# Mutating an antibody Fv against a DUF3997 domain-containing protein

The target was a DUF3997 domain-containing protein from Bacteroidaceae.

Target sequence: MDFGKSDVYEAGYDEHFILTKNYKEIGNSHTFNKNITEYYIIPVDNAQNHFDAQENYIGPLTKEDFDAKRKELGVSDDITFERL

Starting Fv, numbered sequentially along each chain: VH: QVQLKESGPGLVAPSQSLSITCTVSGFSLSSYSINWVRQPPEKGLEWLGMISRSGSTNYNSALKSRLSITKDNSKSQVFLKMNSLQTDDTARYYCAMVKVPFSFAYWGQGTLVTVSA VL: NIMMTQSPSSLAVSAGEKVTMSCKSSQSLQFGDINIYYLAWYQQKPGQSPKLLIYWAKLQYSGVPDRFTGSGSGTDFTLTINSVQTEDLAVYYCHQGSQGNTFGGGTKLEIK

Predicted structure:
Amino acid sequence: MDFGKSDVYEAGYDEHFILTKNYKEIGNSHTFNKNITEYYIIPVDNAQNHFDAQENYIGPLTKEDFDAKRKELGVSDDITFERL
Amino acid sequence: QVQLKESGPGLVAPSQSLSITCTVSGFSLSSYSINWVRQPPEKGLEWLGMISRSGSTNYNSALKSRLSITKDNSKSQVFLKMNSLQTDDTARYYCAMVKVPFSFAYWGQGTLVTVSA
Amino acid sequence: NIMMTQSPSSLAVSAGEKVTMSCKSSQSLQFGDINIYYLAWYQQKPGQSPKLLIYWAKLQYSGVPDRFTGSGSGTDFTLTINSVQTEDLAVYYCHQGSQGNTFGGGTKLEIK
Repeated sequence: MDFGKSDVYEAGYDEHFILTKNYKEIGNSHTFNKNITEYYIIPVDNAQNHFDAQENYIGPLTKEDFDAKRKELGVSDDITFERL
Repeated sequence: QVQLKESGPGLVAPSQSLSITCTVSGFSLSSYSINWVRQPPEKGLEWLGMISRSGSTNYNSALKSRLSITKDNSKSQVFLKMNSLQTDDTARYYCAMVKVPFSFAYWGQGTLVTVSA
Repeated sequence: NIMMTQSPSSLAVSAGEKVTMSCKSSQSLQFGDINIYYLAWYQQKPGQSPKLLIYWAKLQYSGVPDRFTGSGSGTDFTLTINSVQTEDLAVYYCHQGSQGNTFGGGTKLEIK
């Protein structure tokens, strides 16, 4: 898949969380609206199995809900985003 | 600066046990997991197991009955024990740190263990 | 138990050429409905430890030259070196970190 066609366009992480910024998918078309960002918070506690993290991620979120949820969960403010 | 260094016995006789120590610096074992990976000469990489920041362990199912991973956070050390060595356990043994989720960002230099009579 | 299959097992190219190598997993490595993956690529130069190149299938790790790119999705992944340099002589491994950890068999890159 072409880099410019990935729905994740920025991501950050630390030892507890992955944060992603995704372009919104238009229906189930695999086409993305690059004007709308959806946010995800992915807890990656390393207790058992990274496969199980798929059951506990939070999103899609708006920017406002993302900022609120980060505060609620105690997500570090030091996580920086890297462009894809 | 993150560093990992493995220390092991070098030469071990068949049927004996292997003990390897991974000494880490630049990070806390209470915050990051450590994984063990081995590489037989001229061959690929085989994951052995891991110990989480909380001390939970997970092992390669093919090797689980022979492996034990423990740690001492205060000494910044992780310990690998493998029982009942055979000649095909000859390999370079690495410890590696999961800094980036789902991958191993930092590796030690590895220590060669030769299983020979 | 996720199997990882790499191809080719070896190849040789001239400096400046483009190289692609394949990694296939026996199960999807996509993280749920989110387009990130449990897939990493490593470079191992002769006599050295593995070095992380690409994580989550597509992201370059810190300090990795821009010529290294990852692509793919689901079960099919590609590492591309857009203009091979002489220092890229190495074995390249893919790795899944979804259920346990499994490495591919490696692709040996030689420079003519």

Every structure and binding outcome described here was predicted by computer rather than measured.

## Light S98F

Light S98, in CDR-L3, shared a backbone hydrogen bond with target F51. Replacing it with phenylalanine was expected to reduce affinity, so the starting design remained the template. The backbone bonded to target H50 instead, and light G32 lost its bond to target Q54. The ring apparently found no packing here to compensate.

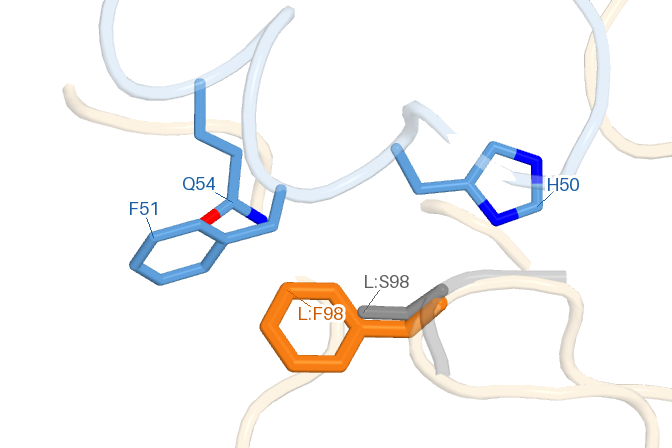
Light S98F near target H50, F51 and Q54, with the old side chain gray, the new one orange and target residues blue. In every panel, a dashed line is a polar contact in that particular model; the text follows the consensus of the predictions, so the two can differ.

## Light Q99N

Next door, light Q99 lay against target F51. Shortening it to asparagine was expected to leave affinity about the same, and the template was kept. N99 only grazed target N49, but light S98 gained a backbone bond to target H50, perhaps offsetting the lost packing.

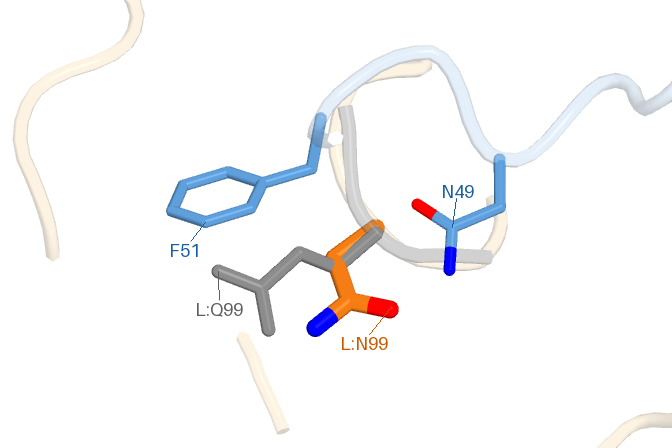
Light Q99N with target N49 and F51.

## Light D33P, N35S, Y38F and S98F

In CDR-L1, light D33 brushed target Y57, N35 hydrogen-bonded to target D7, and Y38 lay against target H50 and Q54 while bonding to the H50 backbone. Light S98 had its bond to target F51.

Together, these changes were expected to enhance affinity, and the mutant became the template. Light P33 nestled against target Y40 and Y57, and both it and light S35 bonded to the backbone of target S6. Light F38 moved to target I18, while light F98 took over the packing against H50 and Q54. Since S98F alone had fared worse, its ring may have needed Y38 to vacate that spot, though no single change could be credited.

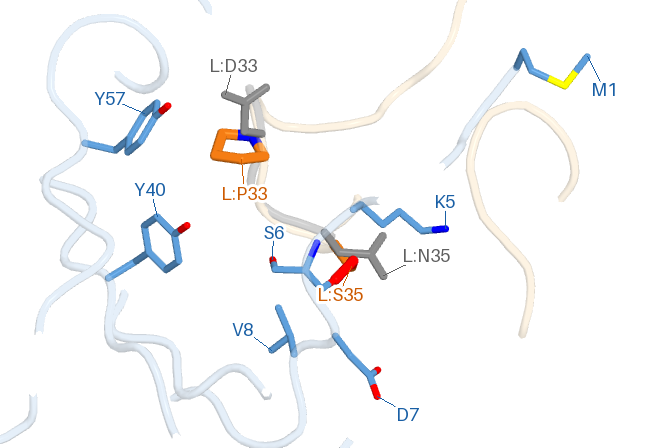
Light N35S and D33P with target K5, S6, D7, Y40 and Y57.

## Light Y37M

Light Y37 made only glancing contact with target K5. Methionine here was expected to reduce affinity and was dropped. It had no lasting target contact, and despite a new backbone bond from light G100 to target Q48, light I34 lost target Y57 and light F98 lost target Q54. The tyrosine may have helped position its neighbors.

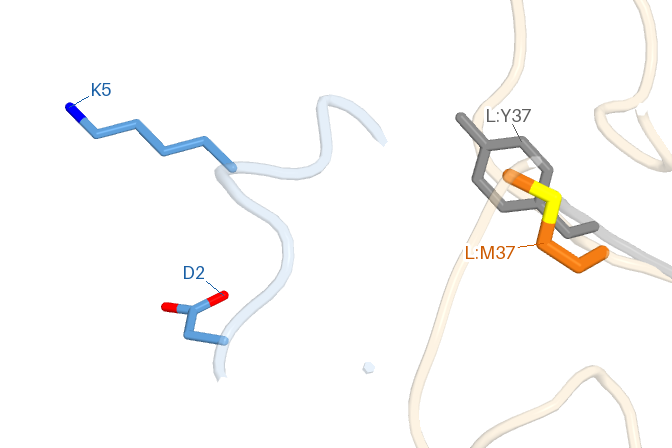
Light Y37M with target D2 and K5.

## Heavy P101W, light S35H and light Q99Y

Heavy P101, in CDR-H3, rested on target Y13, I18 and V44. Light S35 touched target K5 and S6, and light Q99 touched target H50 and F51. The combination was expected to reduce affinity and was not kept.

Heavy W101 added contacts with target D14 and E15, and light H35 bonded to target D7. However, light Y99 lost F51, heavy R53 lost its bond to target H16, and heavy F102 left target V44. The larger side chains may have displaced useful neighbors.

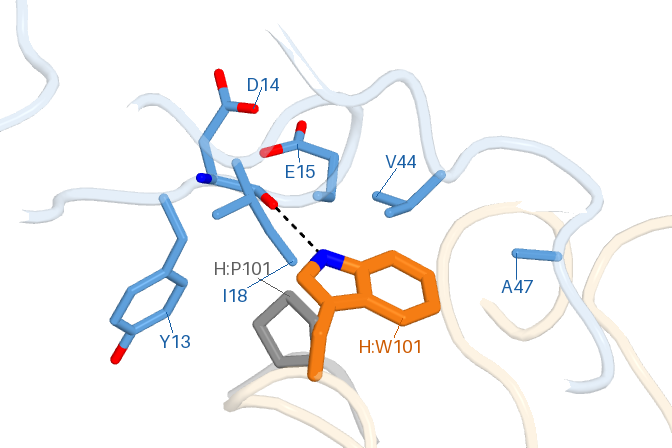
Heavy P101W with target Y13, D14, E15, I18 and V44.

## Heavy M50Y

Heavy M50, in CDR-H2, leaned on target Q48. With tyrosine, little difference in affinity was expected, so the template stood. The new residue kept Q48 and hydrogen-bonded to the backbone of target A47. That bond may have been worth little more than the bonds to water it replaced.

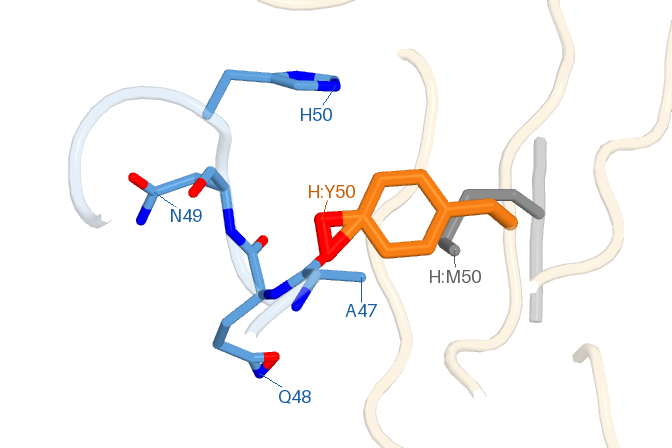
Heavy M50Y with target A47, Q48, N49 and H50.

## Light F98L

Light F98 sat against target H50 and Q54, with a backbone bond to H50. Leucine was expected to leave affinity essentially unchanged and was not adopted. It merely skimmed Q54, and light Q99 lost target F51. The contacts did not explain this tolerance, but the ring seemed dispensable in this template.

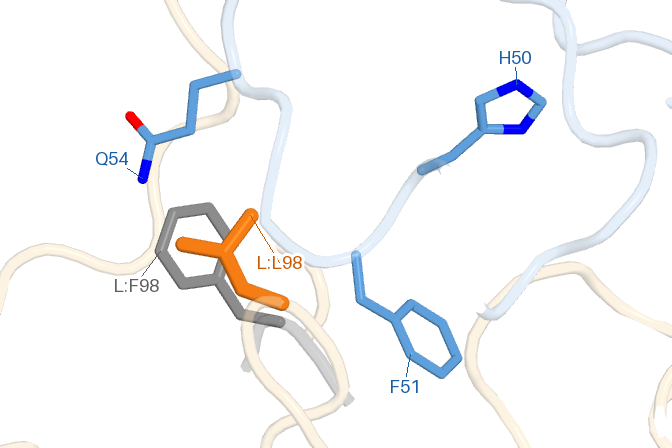
Light F98L with target H50, F51 and Q54.

## Light G32N

Light G32 hydrogen-bonded through its backbone to target Q54. Asparagine was expected to enhance affinity, making this mutant the new template.

The bond persisted, and the differences appeared nearby. Light I34 traded target I42 and Y57 for V8 and T20, light S35 gained a backbone bond to target D7, and light F98 lost Q54. Asparagine tolerates some of the unusual backbone angles that glycine adopts while being less flexible, so it may have settled CDR-L1 into a better shape.

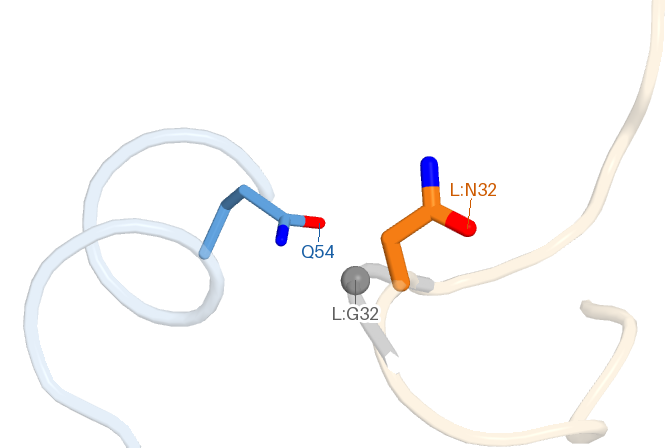
Light G32N with target Q54.

## Heavy P101V, light N32T and light F38V

Heavy P101 touched target Y13, I18 and V44, light N32 bonded to target Q54, and light F38 touched target I18. A large reduction in affinity was expected from this mutant, which was discarded.

Light T32 kept the backbone bond, but heavy V101 lost Y13 and light V38 had no stable contact. Light F31 also left target Y57, and light I36 left target V8. The beta-branched replacements in CDR-L1 may have distorted that loop, although their effects were not separated.

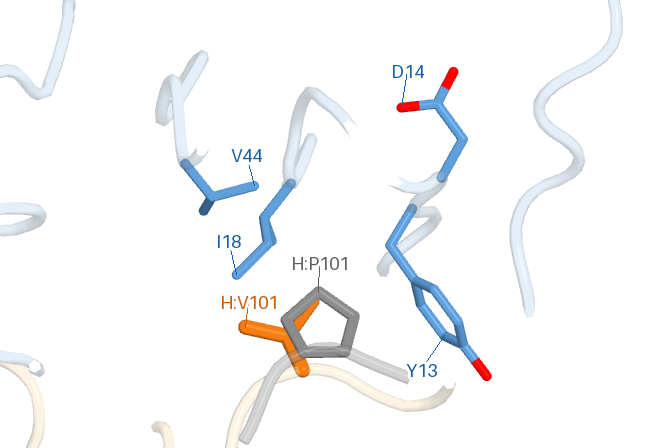
Heavy P101V with target Y13, D14, I18 and V44.

## Heavy Y32F, heavy M50A and light I34S

Heavy Y32, in CDR-H1, lay against target E15, heavy M50 against target Q48, and light I34 against target V8, T20 and Y40. These changes were expected to reduce affinity, leaving the template in place.

Heavy F32 kept E15, while heavy A50 scarcely reached the target. Light S34 hydrogen-bonded to target T20 and N22 but gave up Y40, and light F31 and I36 again lost target Y57 and V8. The polar bonds probably did not repay the lost hydrophobic packing.

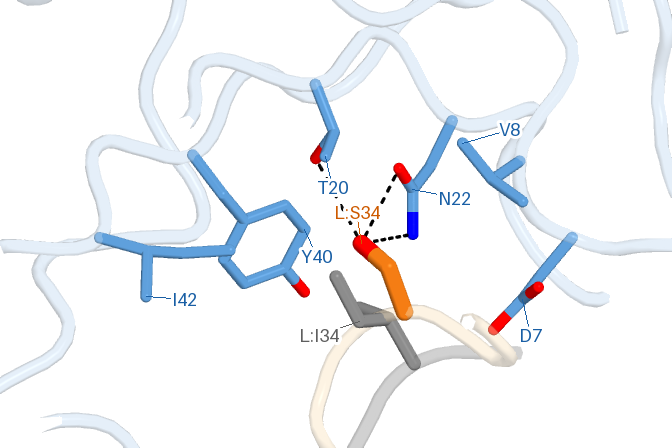
Light I34S with target V8, T20, N22 and Y40.

## Heavy R53K, light N32D, light I34S and light Y55H

Heavy R53, in CDR-H2, bonded to target H16 and the E15 backbone. Light N32 held target Q54, light I34 covered target V8, T20 and Y40, and light Y55, a framework residue, touched target Y13. Affinity was expected to fall sharply, and the mutant was set aside.

Heavy K53 kept H16 and formed a salt bridge with target D45, and light H55 kept Y13. Light D32 and S34, however, made only faint contacts, and light F31, S35 and I36 each lost a partner. A loosened CDR-L1 was the likeliest cause.

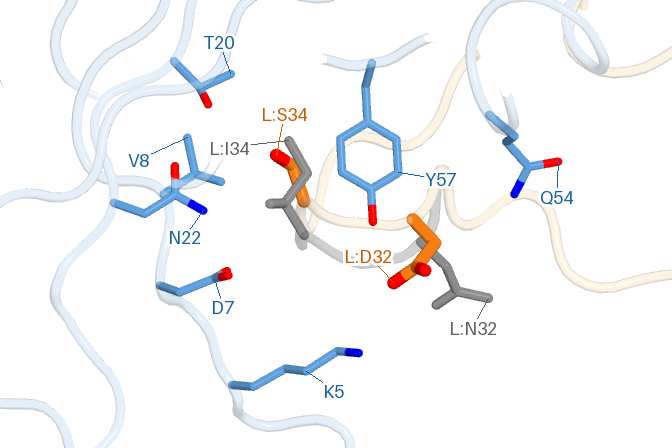
Light I34S and N32D with target V8, T20, N22, Q54 and Y57.

## Heavy V100S, P101N and F102G

This stretch of CDR-H3 was hydrophobic: heavy V100 touched target Y13, P101 touched target Y13, I18 and V44, and F102 touched target A47 and H50. The three changes were expected to enhance affinity and were carried forward.

Heavy S100 bonded to the backbone of target D14 and, through its own backbone, to target H50. Heavy N101 bonded to and lay against target Y13, which heavy K99 now reached too. With heavy G102 hardly touching H50, light F38 and G97 both engaged it. Removing bulk plausibly let the loops approach these polar groups, though the changes were only tested together.

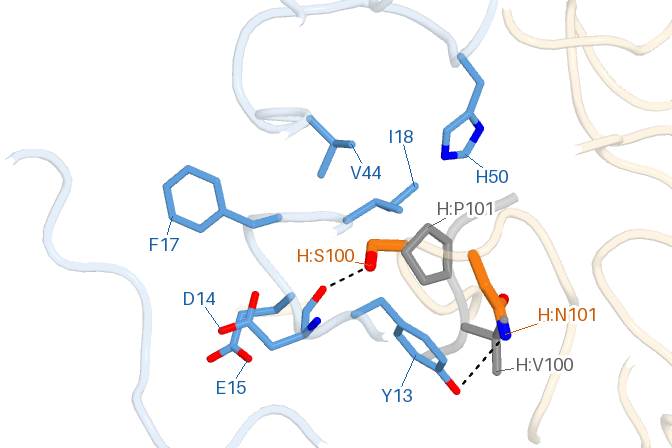
Heavy V100S and P101N with target Y13, D14, I18, V44 and H50, the old binder overlaid on the new pose.

## Heavy S100R, light F31I, light L59G and light Y61L

Heavy S100 bonded to target D14 and H50, and light F31 spanned target I42, A53, Q54 and Y57. In CDR-L2, light L59 touched target E82 and L84, while Y61 grazed target Y13. This set was expected to reduce affinity greatly and was not retained.

Heavy R100 reached target E15, but heavy Y32 and R53 lost contacts with that residue, suggesting competition. Light I31 missed Y57, light G59 and L61 contributed almost nothing, and light N32 lost its Q54 bond. The cost was probably spread over several sites.

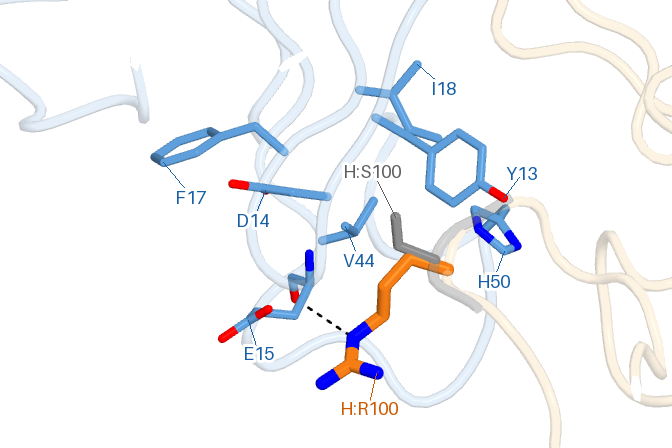
Heavy S100R with target D14, E15, V44 and H50.

## Light N32D, P33I, Y55K and F98M

Light N32 bonded to target Q54, and light P33 rested on target Y40 and Y57. Light Y55 touched target Y13, and light F98 covered target H50, F51 and Q54. Here a steep drop in affinity was expected, so the template was unchanged.

The Fv shifted on the target. Light D32 kept its bond, I33 exchanged target Y40 for I42, M98 lost Q54, and K55 left Y13 for a salt bridge with target E82. Meanwhile heavy R53 lost its links to target E15 and D45. The shift may have cost more than the new charge pair supplied.

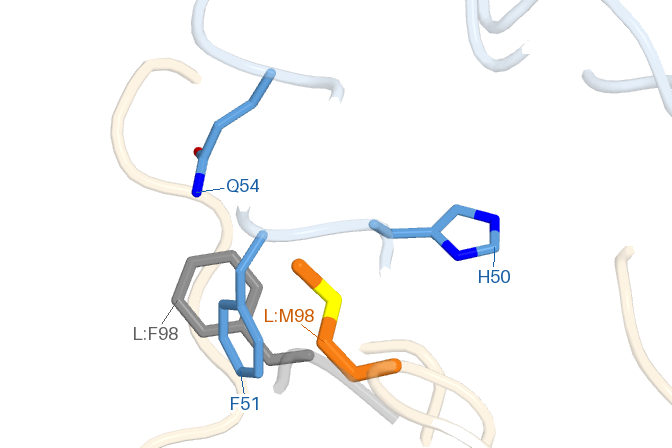
Light F98M with target H50, F51 and Q54.

## Light P33M, I34M and F98S

Light P33 and I34 together covered target V8, T20, Y40 and Y57, while light F98 lay over target H50, F51 and Q54. The mutant was expected to reduce affinity substantially and was dropped.

Light M33 only brushed target D7, M34 lost T20, and S98 kept just a backbone bond to F51. Light F31 and I36 also lost packing. Flexible methionines probably held CDR-L1 less firmly, although the missing ring at light 98 could have contributed.

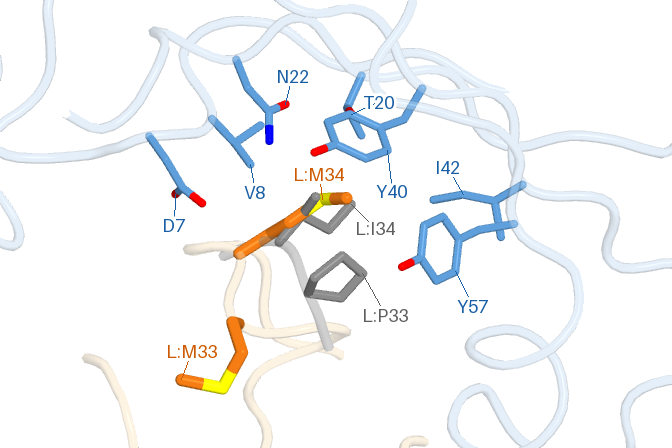
Light I34M and P33M with target V8, T20, Y40 and Y57.

## Light F31Y, N32D, F38Y and Y61R

Light F31 touched target I42, A53, Q54 and Y57, and light N32 bonded to target Q54. Light F38 touched target I18 and H50, and light Y61 skimmed target Y13. Much lower affinity was expected, and the template was kept.

The binding pose moved. Light Y31 abandoned I42, A53 and Y57, light Y38 left I18, light D32 lost its bond, and light R61 found no steady partner. The added hydroxyls may have suited the hydrophobic surface poorly, though N32D was also a suspect.

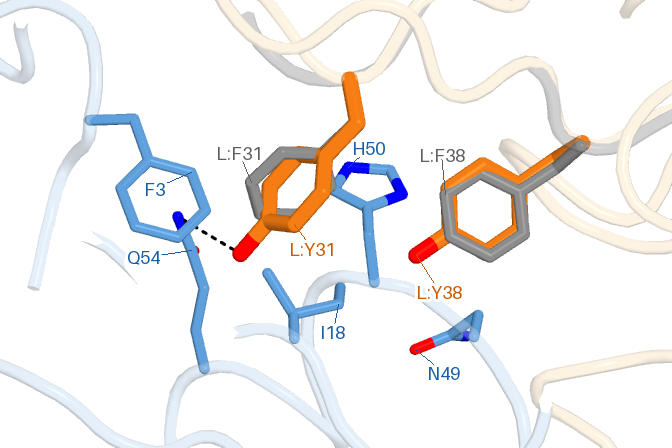
Light F31Y and F38Y with target I18, N49, H50 and Q54, the old binder overlaid on the new pose.

## The final design and what the target wants

The best design combined heavy V100S, P101N and F102G with light G32N, D33P, N35S, Y38F and S98F. It was expected to enhance affinity greatly over the start, and its interface was predicted with confidence.

Final sequence: VH: QVQLKESGPGLVAPSQSLSITCTVSGFSLSSYSINWVRQPPEKGLEWLGMISRSGSTNYNSALKSRLSITKDNSKSQVFLKMNSLQTDDTARYYCAMVKSNGSFAYWGQGTLVTVSA VL: NIMMTQSPSSLAVSAGEKVTMSCKSSQSLQFNPISIYFLAWYQQKPGQSPKLLIYWAKLQYSGVPDRFTGSGSGTDFTLTINSVQTEDLAVYYCHQGFQGNTFGGGTKLEIK

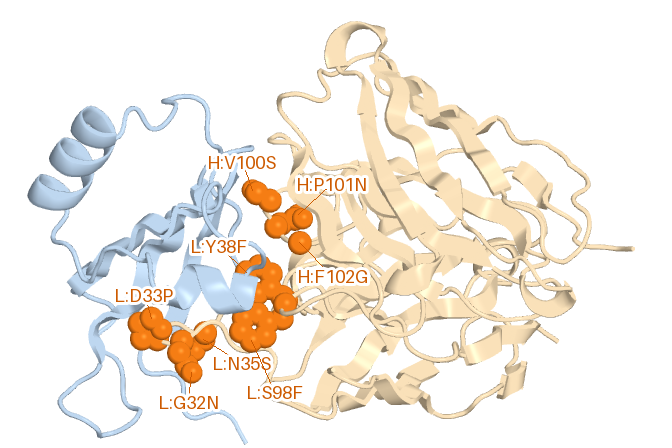
The final complex, with the target pale blue, the binder pale orange and side chains that differ from the start as orange spheres.

The predictions favored a well-shaped, largely hydrophobic CDR-L1. Light F31 and P33 covered the patch around target Y40, I42 and Y57, light I34 and I36 covered target V8 and T20, and light F38 met target I18. Asparagine at light 32 was the only single change expected to enhance affinity.

In CDR-H3 they favored small, polar residues, with heavy S100 and N101 bonding to target Y13, D14 and H50, followed by glycine. Heavy R53 engaged target E15, H16 and D45. Light Y55 and the never-varied W56 supplied aromatic packing against target Y13. Light F98 covered target H50 and F51, though its value depended on its surroundings, and leucine was tolerated in an earlier template.

The predictions argued against bulky residues at heavy 100 and 101, aspartate at light 32, and replacing light F31, P33, I34, Y37 or F38. Except for Y37, those warnings came from combined changes, so individual blame remained uncertain. New hydrogen bonds and salt bridges did not rescue mutants that loosened the CDR-L1 packing.